# Interface swaps in a minibinder against a mannitol PTS component

The target was the PTS system mannitol-specific IIC component from Bacillota.

Target sequence: MKGKKIEKKISKIVVACDAGMGSSAMGASTLKNKLKQAGVDVEVVNTAIDQIPGDADLVITHESLAQRAKSHAPKAEHISIKNFIGSPVYDELVERLSK

Starting binder: SSKRKLVIRFLERVIEKFGDDEPDVVEELEFILDALKQADEDDDDSGIKFDFDTERAIKSFLDEIKDYVEEKASDEHVEIVKEEMKEALEEFRS

Structure prediction before any mutation:
């Protein structure tokens, strides 16, 4: 019965990878489409790690980049994933944000 | 845009060669293929940019697909992906 007193609104999700890599766009597009299909109105973008915007509420990165991402966006919630393709995190987020 | 079409053709060839094998994997690859095609069509300010300007960017994307197939499918399917990656990278270099 805890955690319900937090009104932290997720308005912006950033999927991040190394500069010049295409994988984060795929992850961002996948998540955006799944959220859209669920009727969830959240901005989803992709960036390089060192370009993560300061207003990011949630940052999704590969495990190998997690510490760099946390250093660049210390205020955001961070989720680490193993692969941008087929990650169970996308469906978990859709469920979480649909409520 | 021609480099994005290169990645699209890669996915189309892999999906075709998988045929009726591994339907869950094919479904995920088709979802990715549709995402690539929609981004190309929309050409909007969505804040999502597929960056395929360099060989490193393309290889990273193709490696993610290979790693996914390695997790979910047989060694035979992984070899199909590796063959198609080789062709795609050679096409990029030409």
């Amino acid at each position: 019965m805890k955690g319900k007193k937090i009104e932290k609104k997720i308005s912006k999700i950033v999927v991040a990878c190394d500069a010049g890599m295409g994988s984060s766009a795929m992850g961002a597009s996948t998540l955006k489409n799944k959220l859209k299909q669920a009727g969830v109105d959240v901005e989803v973008v992709n960036t390089a790690i060192d370009q993560i915007p300061g207003d990011a509420d949630l940052v999704i990165t590969h495990e190998s980049l997690a510490q760099r991402a946390k250093s660049h966006a210390p205020k955001a919630e961070h989720i680490s994933i193993k692969n941008f393709i087929g990650s169970p995190v996308y469906d978990e987020l859709v469920e979480r944000l649909s409520k | 845009s021609s480099k994005r079409k290169l990645v699209i053709r890669f996915l189309e060839r892999v999906i075709e060669k998988f045929g009726d094998d591994e339907p869950d994997v094919v479904e995920e690859l088709e979802f990715i293929l549709d995402a690539l095609k929609q981004a190309d069509e929309d050409d909007d300010d969505s804040g999502i940019k597929f960056d395929f300007d360099t060989e490193r960017a393309i290889k990273s994307f193709l490696d993610e697909i290979k790693d996914y197939v390695e997790e979910k499918a047989s060694d035979e399917h992984v070899e199909i992906v590796k063959e198609e990656m080789k062709e795609a990278l050679e096409e990029f270099r030409s």

All structures and binding effects here were computed, not measured.

## The binder's loop and flanking helices

Round 1 evaluated K49R/I65V/K66R, and the predicted effect on binding was neutral. Binder residue 49 hydrogen-bonded to target Asn46 through its backbone, which arginine preserved. The binder's smaller Val65 still reached target Ile85, and position 66 made no lasting contact either way. The starting design remained the incumbent.

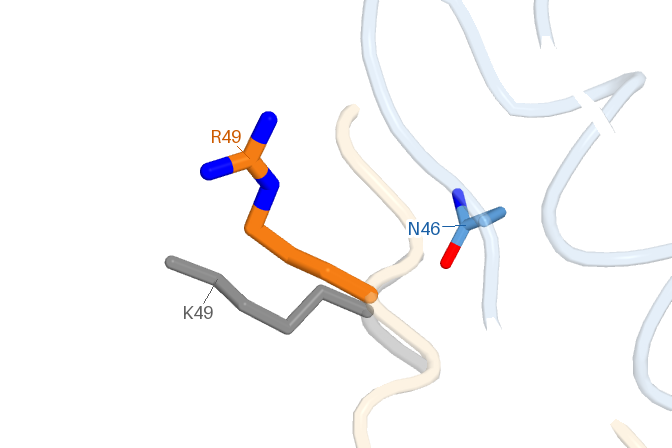
K49R beside target Asn46, with the old side chain gray, the new one orange and the target's residues blue. In every panel, a dashed line is a polar contact in that particular model; the description keeps to bonds found in a majority of the models.

Round 2's variant, I32Q/E64D/I65V, was predicted to bind more readily than the incumbent. Binder Glu64 had hydrogen-bonded to the backbone of target Phe84; Asp64 instead bonded to target Ser23 and, through its backbone, Asn83. Binder Gln32 and Val65 kept their predecessors' partners. The shorter acid may have suited the serine hydroxyl, though it was not tested alone. All three swaps were carried forward.

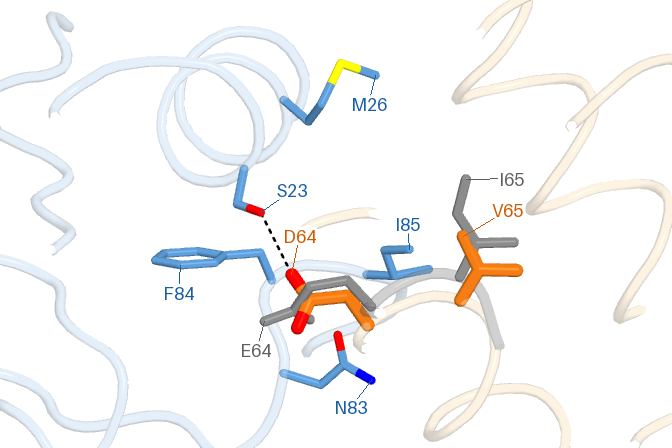
E64D and I65V with target Ser23, Met26, Asn83, Phe84 and Ile85.

Round 3 entered A35I/I58F/S60H; relative to the incumbent, predicted binding improved. Binder Ala35 had only grazed the target helix, whereas Ile35 rested against its Met26, Ser29 and Thr30, plausibly filling a gap with nonpolar bulk. Binder His60 kept the hydrogen bond to target Ser23, and position 58 stayed off the interface. The three swaps joined the incumbent together.

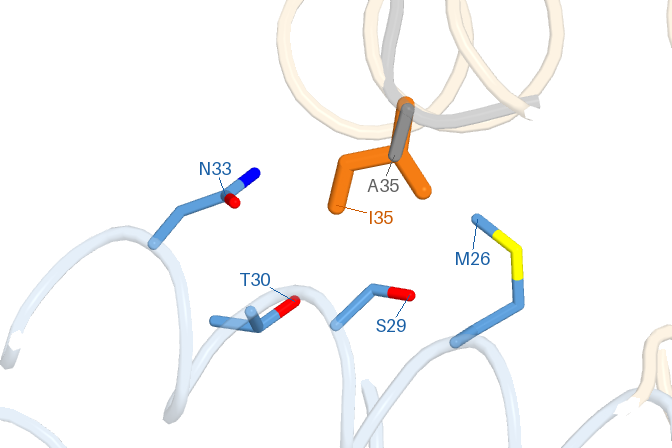
A35I with target Met26, Ser29, Thr30 and Asn33.

Round 4 tried K49E/F52V/R56A. Predicted outcome: a large loss of affinity. Binder Glu49 retained the backbone bond to target Asn46, but Val52 scarcely reached target Gly22, where the phenylalanine had lain, and Ala56 gave up target Ala19. Glycine leaves backbone exposed, which a flat ring probably covered better than valine could.

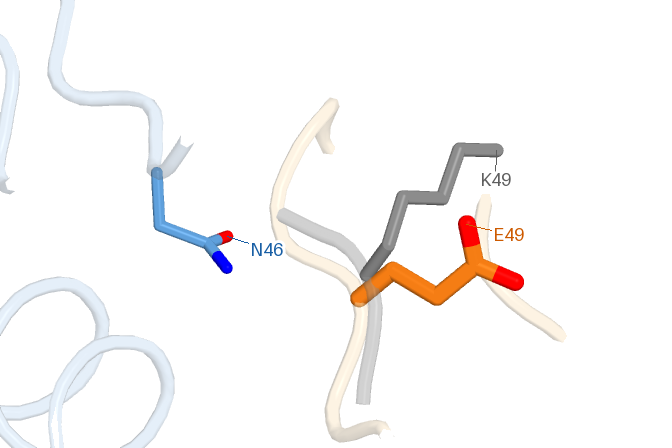
K49E beside target Asn46.

In round 5, as a result of E28F/D51K/F52I/V65A, predicted affinity fell sharply. Binder Phe28 kept the glutamate's partners, while Lys51 shifted a backbone hydrogen bond from target Gly22 to Met21. Binder Ile52 and Ala65 only brushed target Gly22 and Ile85, respectively, and His60 lost its bond to target Ser23. Smaller side chains may have loosened both patches.

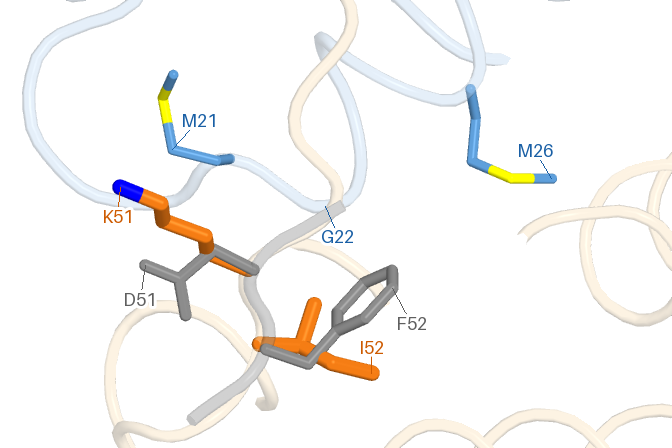
D51K and F52I with target Met21, Gly22 and Met26.

## Along the target's strand

Round 6 evaluated G47S/I48Y/F52Y, and the prediction was unfavorable. Binder Tyr48 reached further than isoleucine, hydrogen-bonding to the backbone of target Val44, and Tyr52 added a bond to target Gly22. However, binder residues 47 and 49 lost their backbone bonds to target Asn46. The loop's pairing with that strand may have mattered more than the added contacts.

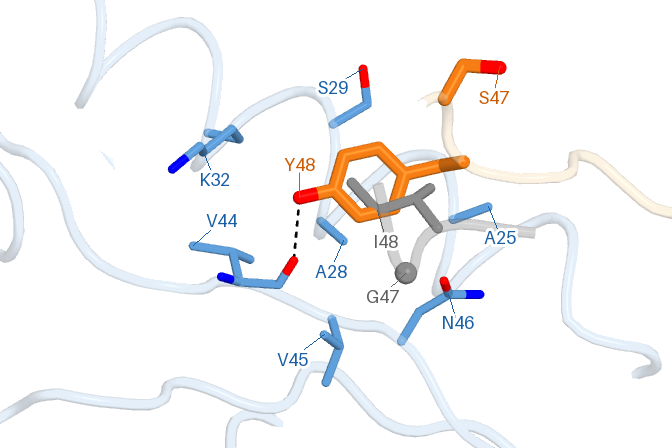
I48Y and G47S with target Ala25, Lys32, Val44, Val45 and Asn46.

Round 7's variant, E28T/F31Q/G47W, was modelled as binding less readily than the incumbent. Binder Trp47 leaned on target Val45 but lacked glycine's backbone bond to Asn46, perhaps because that pairing needed glycine's flexibility. Binder Thr28 largely withdrew from target Ile85 and Gly86, and Gln31 left target Thr30.

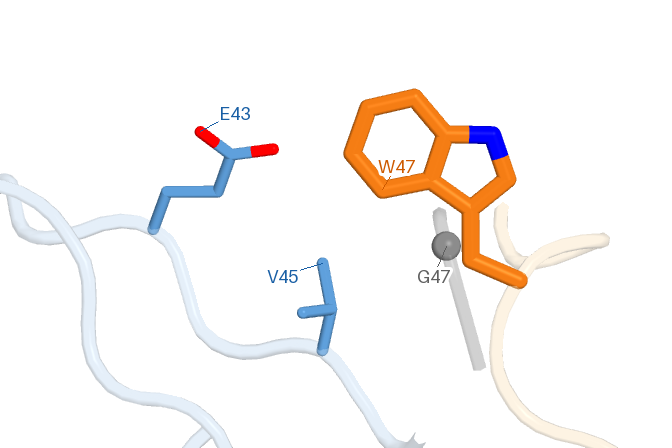
G47W with target Glu43 and Val45.

Round 8 entered S46T/I48V/R56F, and computed binding deteriorated. Binder Thr46 gained a backbone bond to target Lys32, but the shorter Val48 no longer reached that lysine. Binder residue 56 moved from target Ala19 to Asp18, an acid that a nonpolar ring probably suited less well than a nearby arginine.

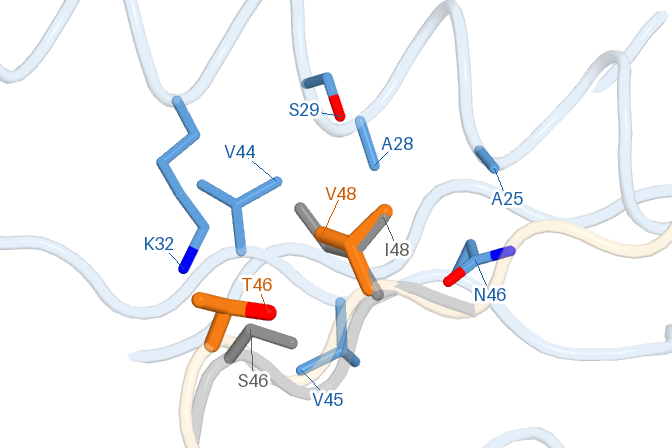
I48V and S46T with target Ala25, Ala28, Lys32 and Val44.

## Around target Met26 and Ile85

Round 9 tried K49I/F50K/D64M. Predicted outcome: a steep loss of affinity. Binder Phe50 had covered target Ala25 and Met26, a nonpolar surface that charged Lys50 abandoned. Binder Ile49 and Gly47 no longer bonded to target Asn46. Binder Met64 touched target Ser23 without aspartate's hydrogen bond. Any of these losses could have contributed.

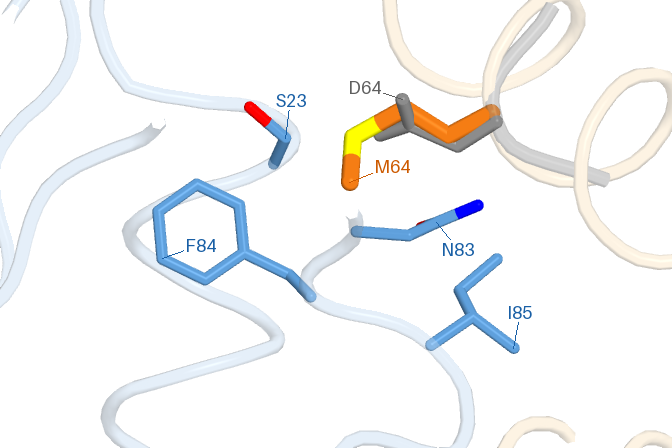
D64M with target Ser23, Asn83, Phe84 and Ile85.

In round 10, following L36E/F61E/V65I/Y68F, expected affinity decreased greatly. Binder Ile65 and Phe68 still met target Ile85, but Glu36 and Glu61 now lay against target Met26, and residue 61 had left target Ile85. Burying carboxylates against a methionine sheds their water with little compensation, a likely cost here.

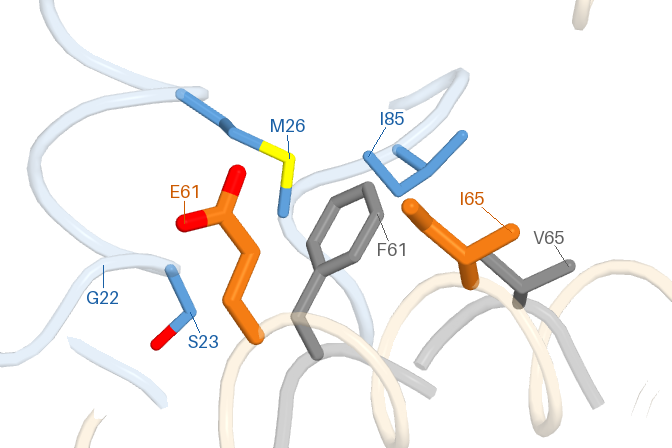
F61E and V65I with target Gly22, Ser23, Met26 and Ile85.

Round 11 evaluated I35V/S46R/Y68Q, and the computed call was strongly unfavorable. Binder Val35 held target Met26 but fell short of Ser29 and Thr30. Binder Arg46 remained marginal, Gln68 met target Ile85 without an aromatic face, and Glu28 slipped off target Ile85 and Gly86. Thinner nonpolar coverage was a plausible cause.

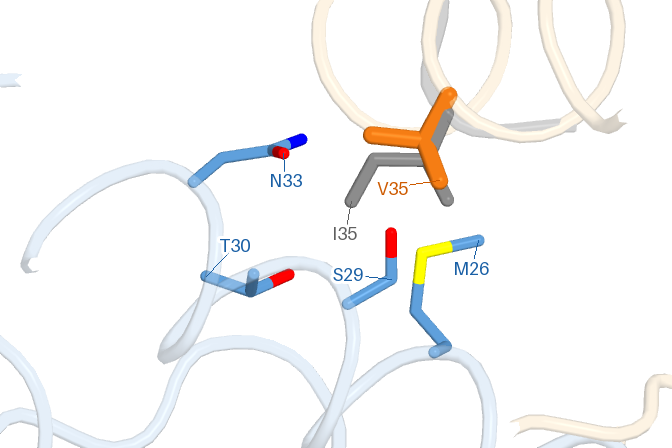
I35V with target Met26, Ser29, Thr30 and Asn33.

## The rim and beyond

Round 12's variant, E28V/F31E/Q38D/K49R, was predicted to associate more readily than the incumbent. Binder Val28 only skimmed target Ile85 and Gly86, Glu31 left target Thr30, and position 38 stayed out of contact. Binder Arg49 kept the backbone bond to target Asn46, while Tyr68 gained target Gly86. These contacts did not readily explain the improvement. All four swaps were carried forward.

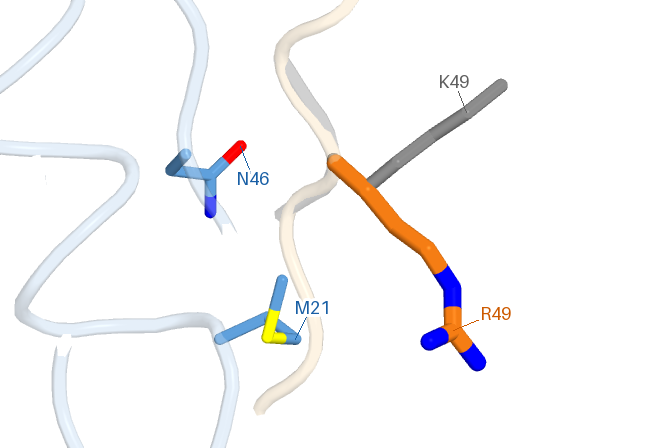
K49R with target Met21 and Asn46.

Round 13 entered F18I/D40A/E87D, and predicted binding persisted about unchanged. None of these binder positions engaged the target steadily before or after, although binder Phe52 lost touch with target Met26. The incumbent stood.

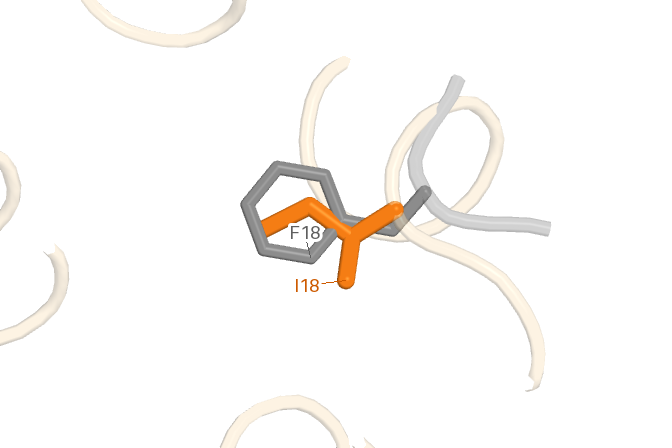
F18I, with no target residue near enough to draw.

## Around target Gly22, Ser23 and their helix

Round 14 tried Q32Y/I48V/H60E/H77F. Predicted outcome: much weaker affinity. Binder Tyr32 added hydrogen bonds to the backbone of target Phe84 and Gly86, and position 77 remained uninvolved. However, binder Val48 lost its seat on target Ala25 and Ala28, Glu60 lacked histidine's bond to target Ser23, and Asp51 lost its backbone bond to target Gly22. The looser hold on this helix apparently outweighed the gains.

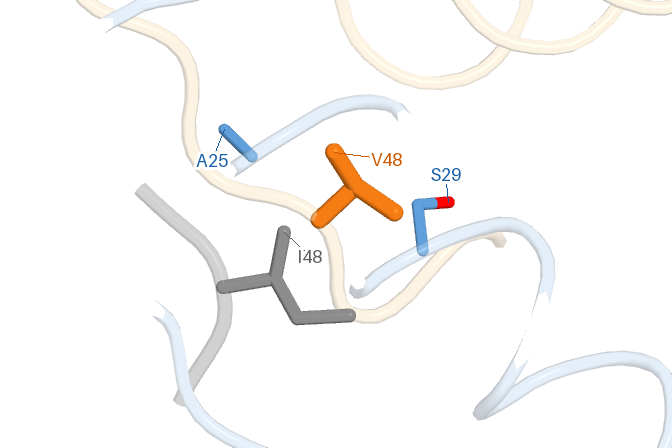
I48V with target Ala25 and Ser29, the old binder laid onto the new pose.

In round 15, as a result of I35S/R56N/D64L, modelled affinity dropped steeply. Binder Ser35 merely grazed the surface isoleucine had covered, and Asn56 left target Ala19. Binder Leu64 nestled against target Asn83, Phe84 and Ile85, but its side chain could not hydrogen-bond to Ser23. As in round 9, nonpolar contact seemed a poor substitute for that bond.

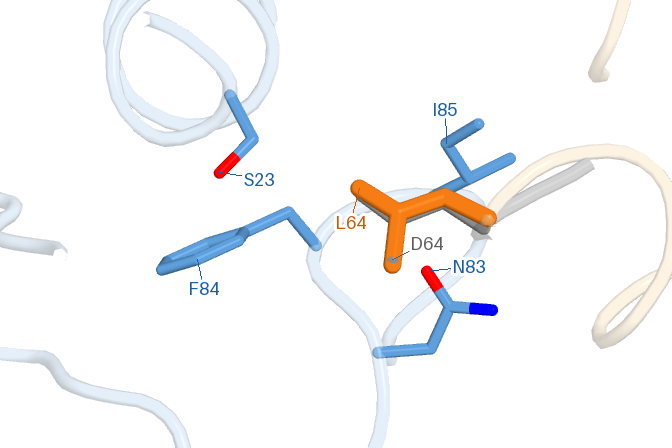
D64L with target Ser23, Asn83, Phe84 and Ile85.

Round 16 evaluated Q32G/I35V/G47D/F61I, and the predicted effect was unfavorable. Binder Gly32 surrendered most of glutamine's contact with target Met26 and Ile85, and Val35 kept only target Ser29. Binder Asp47 lost the backbone bond to target Asn46 and sat near target Glu43, probably repelling it. Binder Ile61 added target Gly22 and Ser23, apparently too little to compensate.

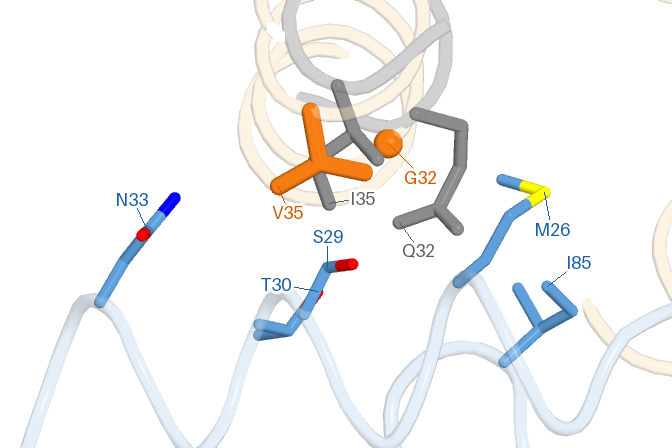
I35V and Q32G with target Met26, Ser29, Thr30 and Ile85.

Round 17's variant, I48H/D51L/F52H/A57L, was expected to bind less readily than the incumbent. Binder His48 and Leu51 lost steady contact, His52 only brushed target Gly22, and position 57 stayed marginal. The loop's backbone bonds to target Asn46 also vanished. Polar histidines may have been poor replacements for its nonpolar anchors.

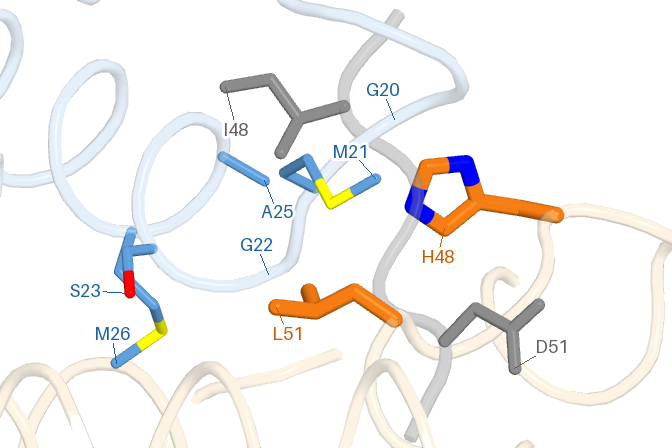
I48H and D51L with target Met21, Gly22, Ala25 and Met26, the old binder laid onto the new pose.

## The whole interface

The best design combined the swaps of rounds 2, 3 and 12. It was predicted to bind far better than the start, with a confidently modelled interface.

Final binder: SSKRKLVIRFLERVIEKFGDDEPDVVEVLEEQLDILKDADEDDDDSGIRFDFDTERAFKHFLDDVKDYVEEKASDEHVEIVKEEMKEALEEFRS

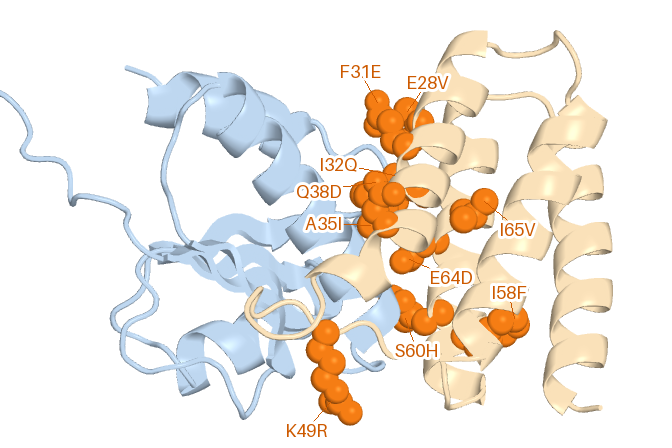
The final complex, with the target pale blue, the binder pale orange and side chains that differ from the start as orange spheres.

Because swaps always came in groups, preferences at single positions are inferences. The predictions favored nonpolar cover over target Met26 and Ile85, supplied by binder Ile35, Leu36, Phe50, Phe61, Val65 and Tyr68, with Gln32 alongside. At binder position 35, isoleucine spanned target Met26, Ser29 and Thr30 as alanine, valine and serine did not.

They also favored hydrogen bonds to target Ser23, from a short acid at binder position 64 and a polar residue such as His60. In the binder's loop, they favored Gly47 and the backbone of residue 49 paired with target Asn46, Ile48 on target Ala25 and Ala28, and Asp51 and Phe52 against target Gly22. Binder Arg56 lay nearby on target Ala19, and every variant replacing it fared worse.

The predictions argued against shrinking these anchors, placing charges against target Met26, putting a nonpolar residue at binder position 64, or trading the loop's backbone bonds for extra side-chain contact.